Substitutions in a minibinder against a bacterial thioredoxin domain-containing protein

The target is a bacterial thioredoxin domain-containing protein, with the sequence: MPYYNSAELTPIWYDPASKEIDNIHKIPSFKFTNQDGKSVSNESMKGKIYVVSFFFATCPAICTTVNLRLRQIQQEFLNDDKVQLISHSITPEIDTVEALHEYAKKHSIESGKWNLVTGKKSEIYQIARQGYFADEDLGKPNNKGNFLHTDNILLIDHNGRIRGVYSGMSSYAMFNLTDDIKLLKKELNTI

The starting minibinder is: MSSPYRTPEAAEENFRLAYEALREAKRTGSEELRYRFRAWFNLQFAQFGDTEYRPEIEELYRQ

All structures and binding outcomes described here come from computation, not from experiment.

The first variant is Glu52Pro, in a binder loop where the glutamate makes no lasting contact with the target. Computed binding goes down, so the starting design remains the current lead. The proline makes no contact either, and the interface offers no explanation, although a stiffer loop could have indirect effects.

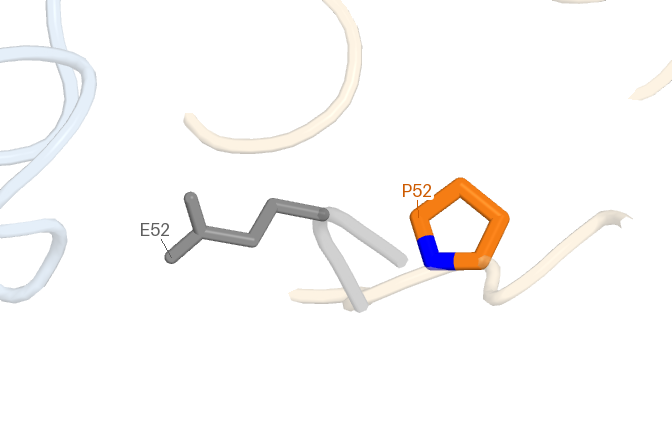
Glu52Pro, with the old binder laid onto the new pose, the old side chain gray and the new one orange; target residues, blue in these close-ups, are too distant to appear. Here and below, any dashes link polar atoms that lie close in one sampled model; the text counts only contacts that most of the models share.

Leu43Trp replaces a helix 2 leucine that nestles among target Tyr4, Leu9, Pro11 and Val165. Predicted binding is reduced. The tryptophan hydrogen-bonds to the backbone of target Glu8 and Leu9 and lies against Leu9, Thr10 and Pro11, but leaves Tyr4 and Val165. Binder Arg6, Ala46 and Gln47 also lose packing, which suggests that the large ring shifts the fit.

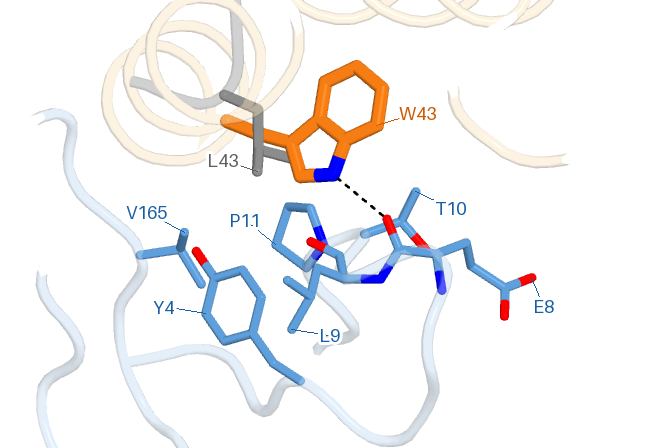
Leu43Trp with target Tyr4, Glu8, Leu9, Thr10, Pro11 and Val165.

Gln47Tyr changes a helix 2 residue that touches target Leu9 and hydrogen-bonds to the backbone of Glu8. Predicted affinity falls. The complex cannot be modelled reliably, but a rigid ring may be less able than a flexible polar chain to reach that backbone.

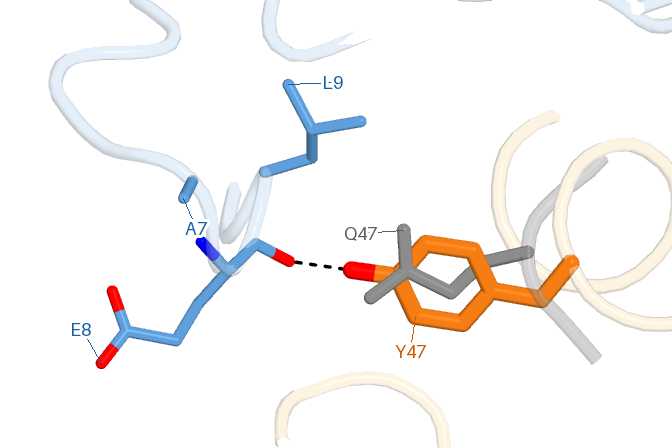
Gln47Tyr with target Ala7, Glu8 and Leu9.

In the binder's N-terminal loop, Arg6Tyr removes an arginine that forms a salt bridge with target Glu136. The substitution is predicted to be strongly deleterious. The binder's placement becomes uncertain, possibly because tyrosine has no charge to offer the glutamate.

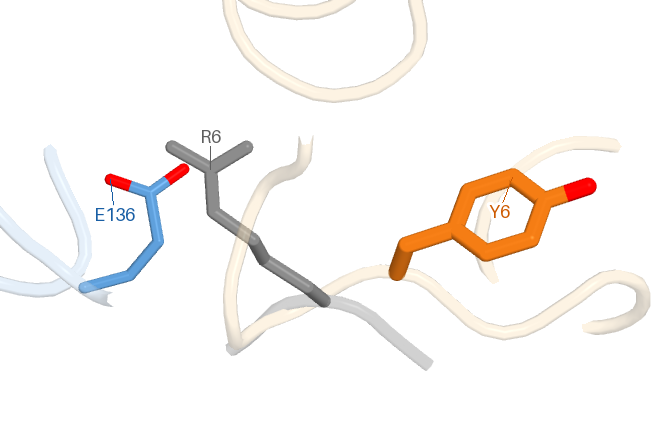
Arg6Tyr with target Glu136.

Asn42Asp + Phe45Trp + Gln47Arg alters helix 2 at three points. Asn42 sits against target Tyr166 and Ala173 and hydrogen-bonds to Asn176, Phe45 rests on Ser170, and Gln47 meets Glu8 and Leu9. Computed binding goes down sharply, with no dependable model of the complex. Aspartate cannot donate a hydrogen bond as asparagine can, and tryptophan adds bulk, but the loss cannot be assigned to any one substitution.

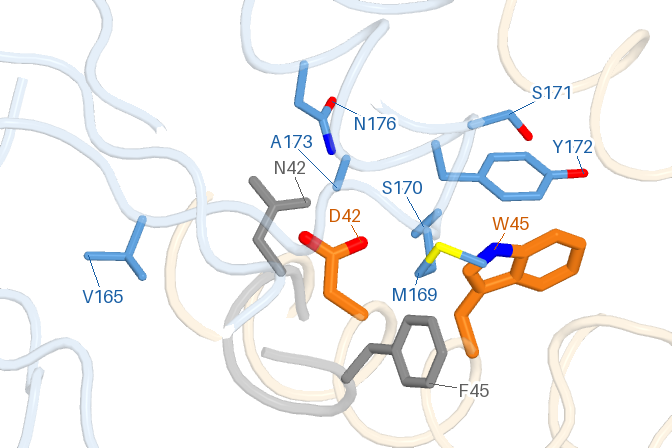
Asn42Asp and Phe45Trp with target residues including Met169, Ser170, Ala173 and Asn176.

Met1Asp + Phe45Val changes the binder's first residue, which has no steady partner, and the ring lying on target Ser170. Predicted binding is essentially unchanged, and the current lead stays. Asp1 remains free, while Val45 only grazes target Ser167 and Ser170. Packing is also lost between binder Arg6 and target Glu136, Leu43 and Val165, and Gln47 and Leu9. The ring at 45 therefore seems dispensable, at least in this pairing.

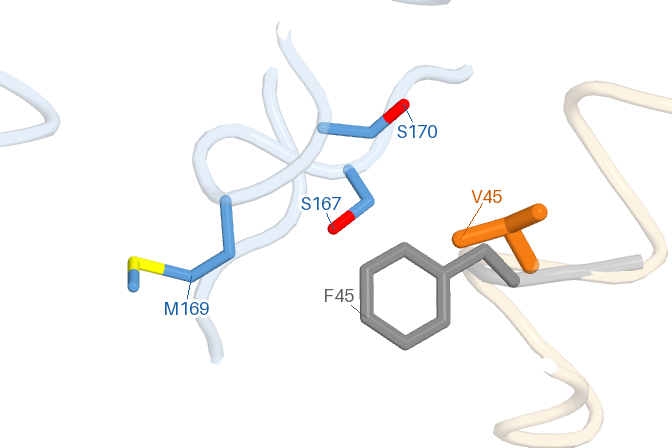
Phe45Val with target Ser167, Met169 and Ser170.

Arg38Leu + Ala39Val + Phe45Tyr again falls within helix 2. Arg38 forms a salt bridge with target Asp180, lies along Asn176 and hydrogen-bonds to its backbone; Ala39 fits against Pro11 and Trp13; Phe45 covers Ser170. The combination is predicted to destabilize the complex severely. No trustworthy arrangement emerges, and the missing charge, a crowding valine or the added hydroxyl could each contribute.

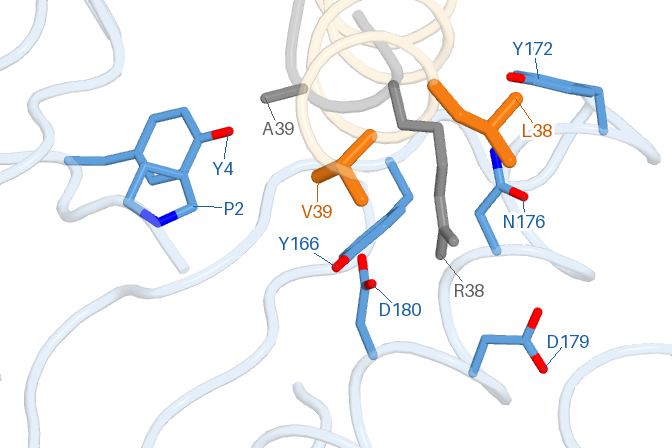
Arg38Leu and Ala39Val, laid onto the earlier design's pose, with target residues including Tyr4, Tyr166, Asn176 and Asp180.

Met1Gln + Arg38Gln + Phe45Tyr changes the free N-terminus, the partner of target Asp180 and the ring on target Ser170. Predicted affinity falls steeply, and the docking is again unresolved. Glutamine is polar but cannot make a salt bridge. Since this variant and the previous one both lose Arg38 and both gain Tyr45, those explanations cannot be separated.

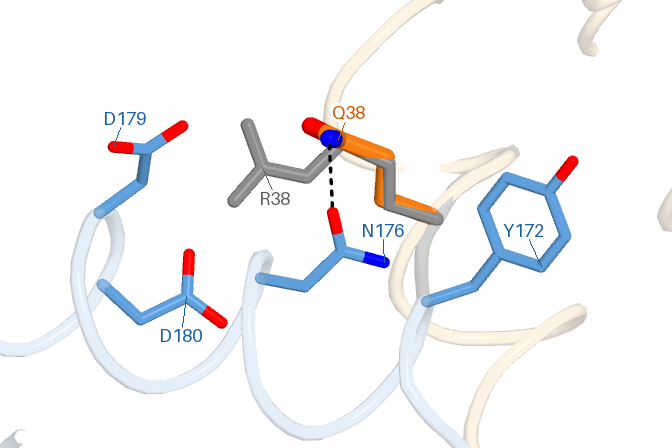
Arg38Gln with target Tyr172, Asn176, Asp179 and Asp180.

Arg38Lys + Ala46Met replaces that same arginine along with a helix 2 alanine lying against the target strand at Val165, Tyr166 and Ser167. Predicted binding is greatly reduced, with no well-defined position for the binder. Lysine keeps the charge but lacks arginine's reach and hydrogen-bonding geometry, and methionine may be too large to fit against the strand. Either could be responsible.

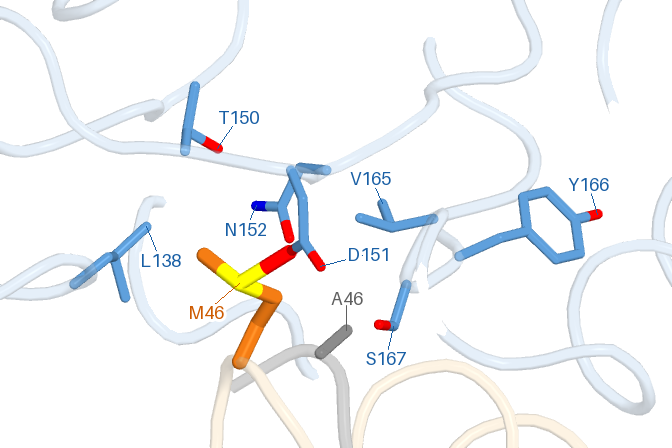
Ala46Met with target residues including Asn152, Val165, Tyr166 and Ser167.

Arg6Asn returns to the loop arginine paired with target Glu136. Computed binding drops a long way, and the model cannot place the binder with any certainty. A small polar residue thus fares as poorly as an aromatic one, suggesting that arginine's charge or length matters in the starting design.

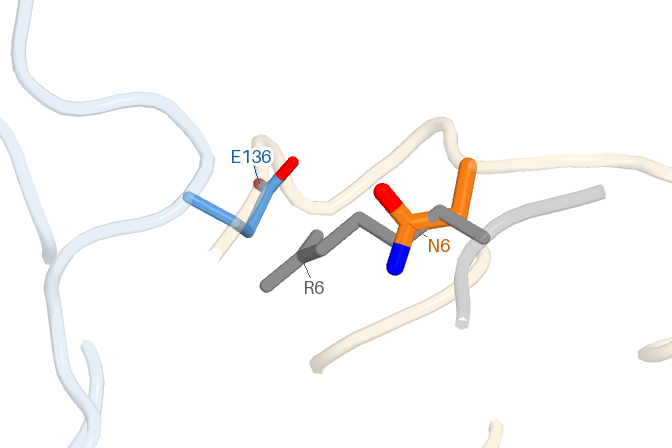
Arg6Asn, laid onto the earlier design's pose, with target Glu136.

In Arg36Trp + Asn42Tyr, the outgoing helix 2 residues are an arginine that leans on target Trp13 and the asparagine set among target Tyr166, Ala173 and Asn176. The pair is predicted to be highly deleterious, and gives no reliable complex. Tyrosine may overfill a site suited to a small amide, though losing the arginine beside Trp13 could matter too.

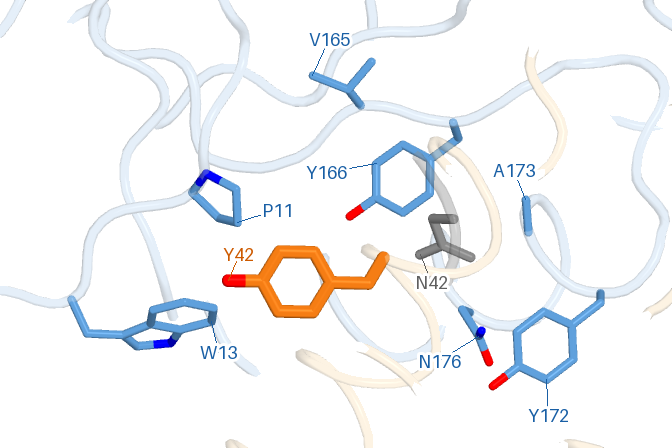
Asn42Tyr, laid onto the earlier design's pose, with target residues including Tyr166, Ala173 and Asn176.

Leu43Tyr revisits the leucine surrounded by target Tyr4, Leu9, Pro11 and Val165. A large fall in predicted affinity follows, leaving the new contacts unknown. Taken with the tryptophan result, this suggests that the largely nonpolar patch accommodates leucine's shape better than a big, flat ring.

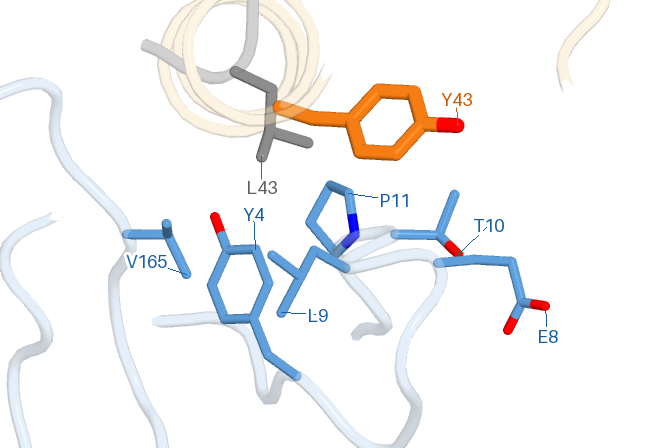
Leu43Tyr with target Tyr4, Glu8, Leu9, Thr10, Pro11 and Val165.

Ala46Asn alone changes the alanine facing target Val165, Tyr166 and Ser167. It is predicted to destabilize the complex greatly, and the binder's orientation is left in doubt. The helix probably runs too close to the strand here for much more than a methyl group, which would also fit the variant containing Met46.

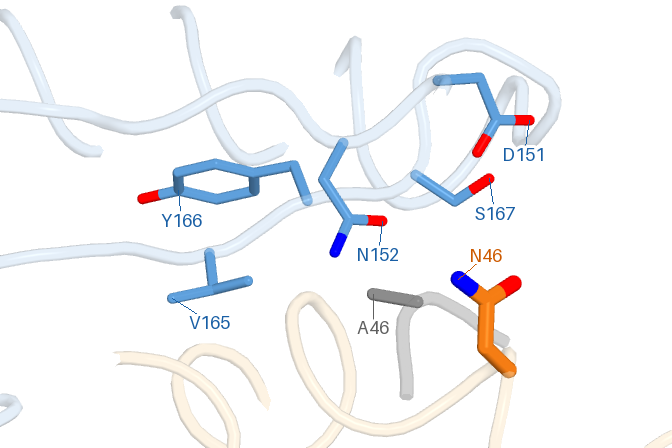
Ala46Asn, laid onto the earlier design's pose, with target Asp151, Asn152, Val165, Tyr166 and Ser167.

Arg36Phe + Leu43Ile changes the binder's contact with target Trp13 and the leucine in the patch around target Leu9 and Pro11. Predicted binding is much reduced, without a credible model to inspect. Isoleucine branches closer to the backbone and may fit the patch poorly. However, both variants with an aromatic residue at 36 fare badly, so the cause remains open.

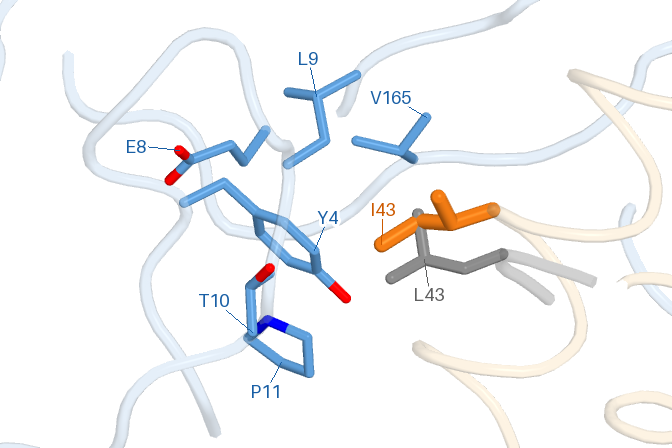
Leu43Ile with target Tyr4, Glu8, Leu9, Thr10, Pro11 and Val165.

Phe41Arg replaces a helix 2 ring that rests against target Tyr172. Computed binding goes up, and this variant becomes the current lead. The arginine keeps the Tyr172 contact, while binder Ala39 loses target Pro11 and Leu43 loses Val165. The contacts alone do not explain the gain, but arginine can lie along an aromatic ring, and its charge may suit a target helix bearing Asp179 and Asp180.

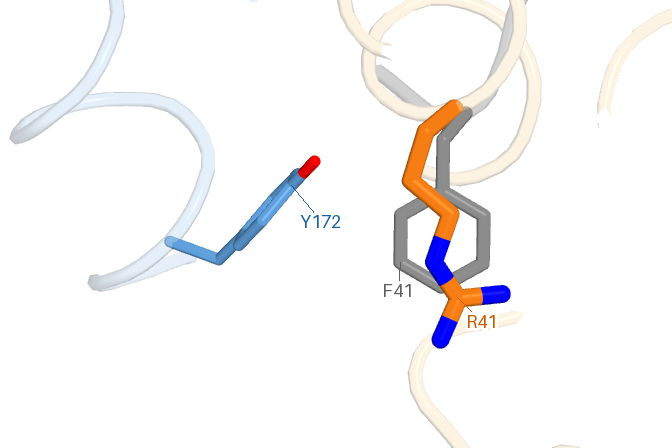
Phe41Arg with target Tyr172.

Leu17Arg + Gln47Arg is built on that lead. Leu17, in helix 1, has no regular target contact, and Gln47 now touches only target Leu9. Predicted binding is improved, and both substitutions are carried forward. Arg17 just brushes target Thr10, while Arg47 keeps Leu9 and hydrogen-bonds to the backbone of Ala7 and Glu8. A long, flexible donor seems well suited to that loop, although neither substitution is tested alone. The result also hints that the earlier loss with Arg47 came from the accompanying changes at 42 and 45.

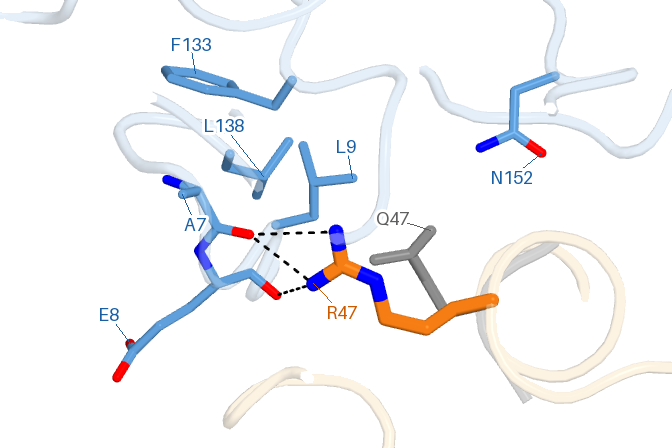
Gln47Arg with target residues including Ala7, Glu8 and Leu9.

Ala10Arg + Leu33Met + Glu52Pro changes residues in helix 1, helix 2 and a loop, none in steady contact with the target. The set is predicted to be about neutral and is not kept. Arg10 makes only glancing contact with target Glu8 and Thr10, and Met33 and Pro52 find no partner. Because Glu52Pro alone lowered computed binding earlier, opposing effects could be cancelling here.

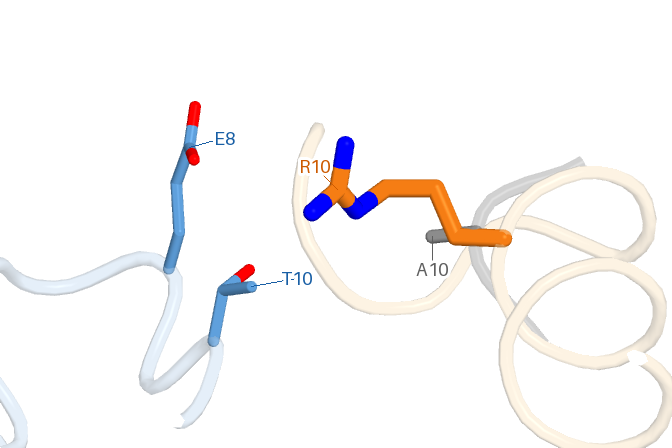
Ala10Arg with target Glu8 and Thr10.

Ala10Arg + Arg23Glu + Gln44Leu likewise changes residues without lasting target contacts, the first two in helix 1 and the third in helix 2. Predicted affinity rises, making this the current lead. Arg10 now lies against target Glu8 and forms a salt bridge with it, while Glu23 and Leu44 have no steady partner. Binder Phe45 gains target Ser167 and Met169, and binder Tyr61 takes over Tyr172 from Arg41; Ala46 loses Ser167. The salt bridge plausibly helps, but Arg10 was also in the neutral variant, so its companions may contribute by adjusting the helices.

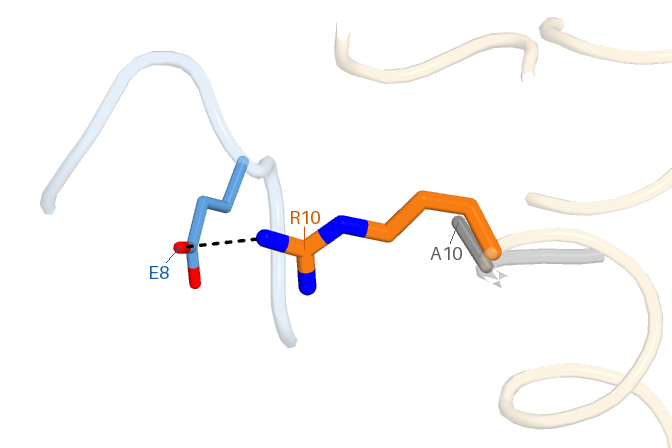
Ala10Arg with target Glu8.

That last variant, carrying Ala10Arg + Leu17Arg + Arg23Glu + Phe41Arg + Gln44Leu + Gln47Arg, is the best overall, with a confidently modelled interface and far better predicted binding than the start. Its sequence is: MSSPYRTPERAEENFRRAYEALEEAKRTGSEELRYRFRAWRNLLFARFGDTEYRPEIEELYRQ

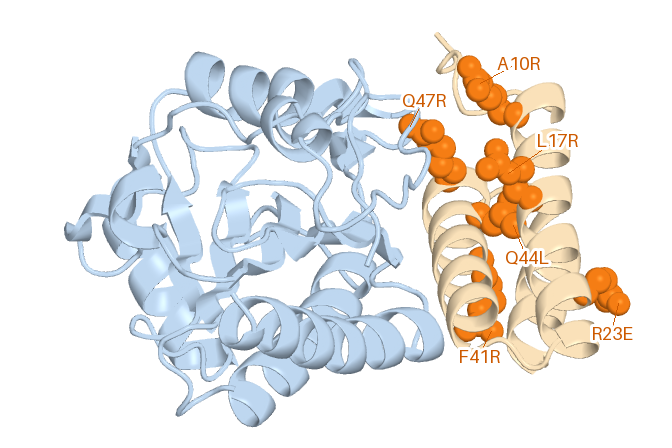
The final complex, with the target pale blue, the binder pale orange and side chains that differ from the start as orange spheres.

For this target, the predictions favor an interface carried mainly by binder helix 2. Along one side, Arg36, Ala39, Trp40 and Leu43 cover the target's stretch from Leu9 to Trp13. Along the other, Tyr35 meets target Leu183, Arg38 pairs with Asp180, and Arg41 and Asn42 hydrogen-bond to Asn176. Phe45 lies over target Ser167, Met169 and Ser170, though valine seems tolerated, and Tyr61 from helix 3 rests on Tyr172. The target's N-terminal loop appears to suit long, positive hydrogen-bond donors, with Arg47 reaching its backbone and Arg10 pairing with Glu8, alongside packing from binder Tyr5.

The predictions also favor keeping leucine at 43, alanine at 46 and arginine at 6, although the final model shows no steady contact for the last two. They argue against aromatic rings at 43 and 47, a larger side chain at 46 and proline at 52. Replacing Arg36, Arg38, Ala39 or Asn42 also looks risky, with the caution that each was changed only in combination with other residues.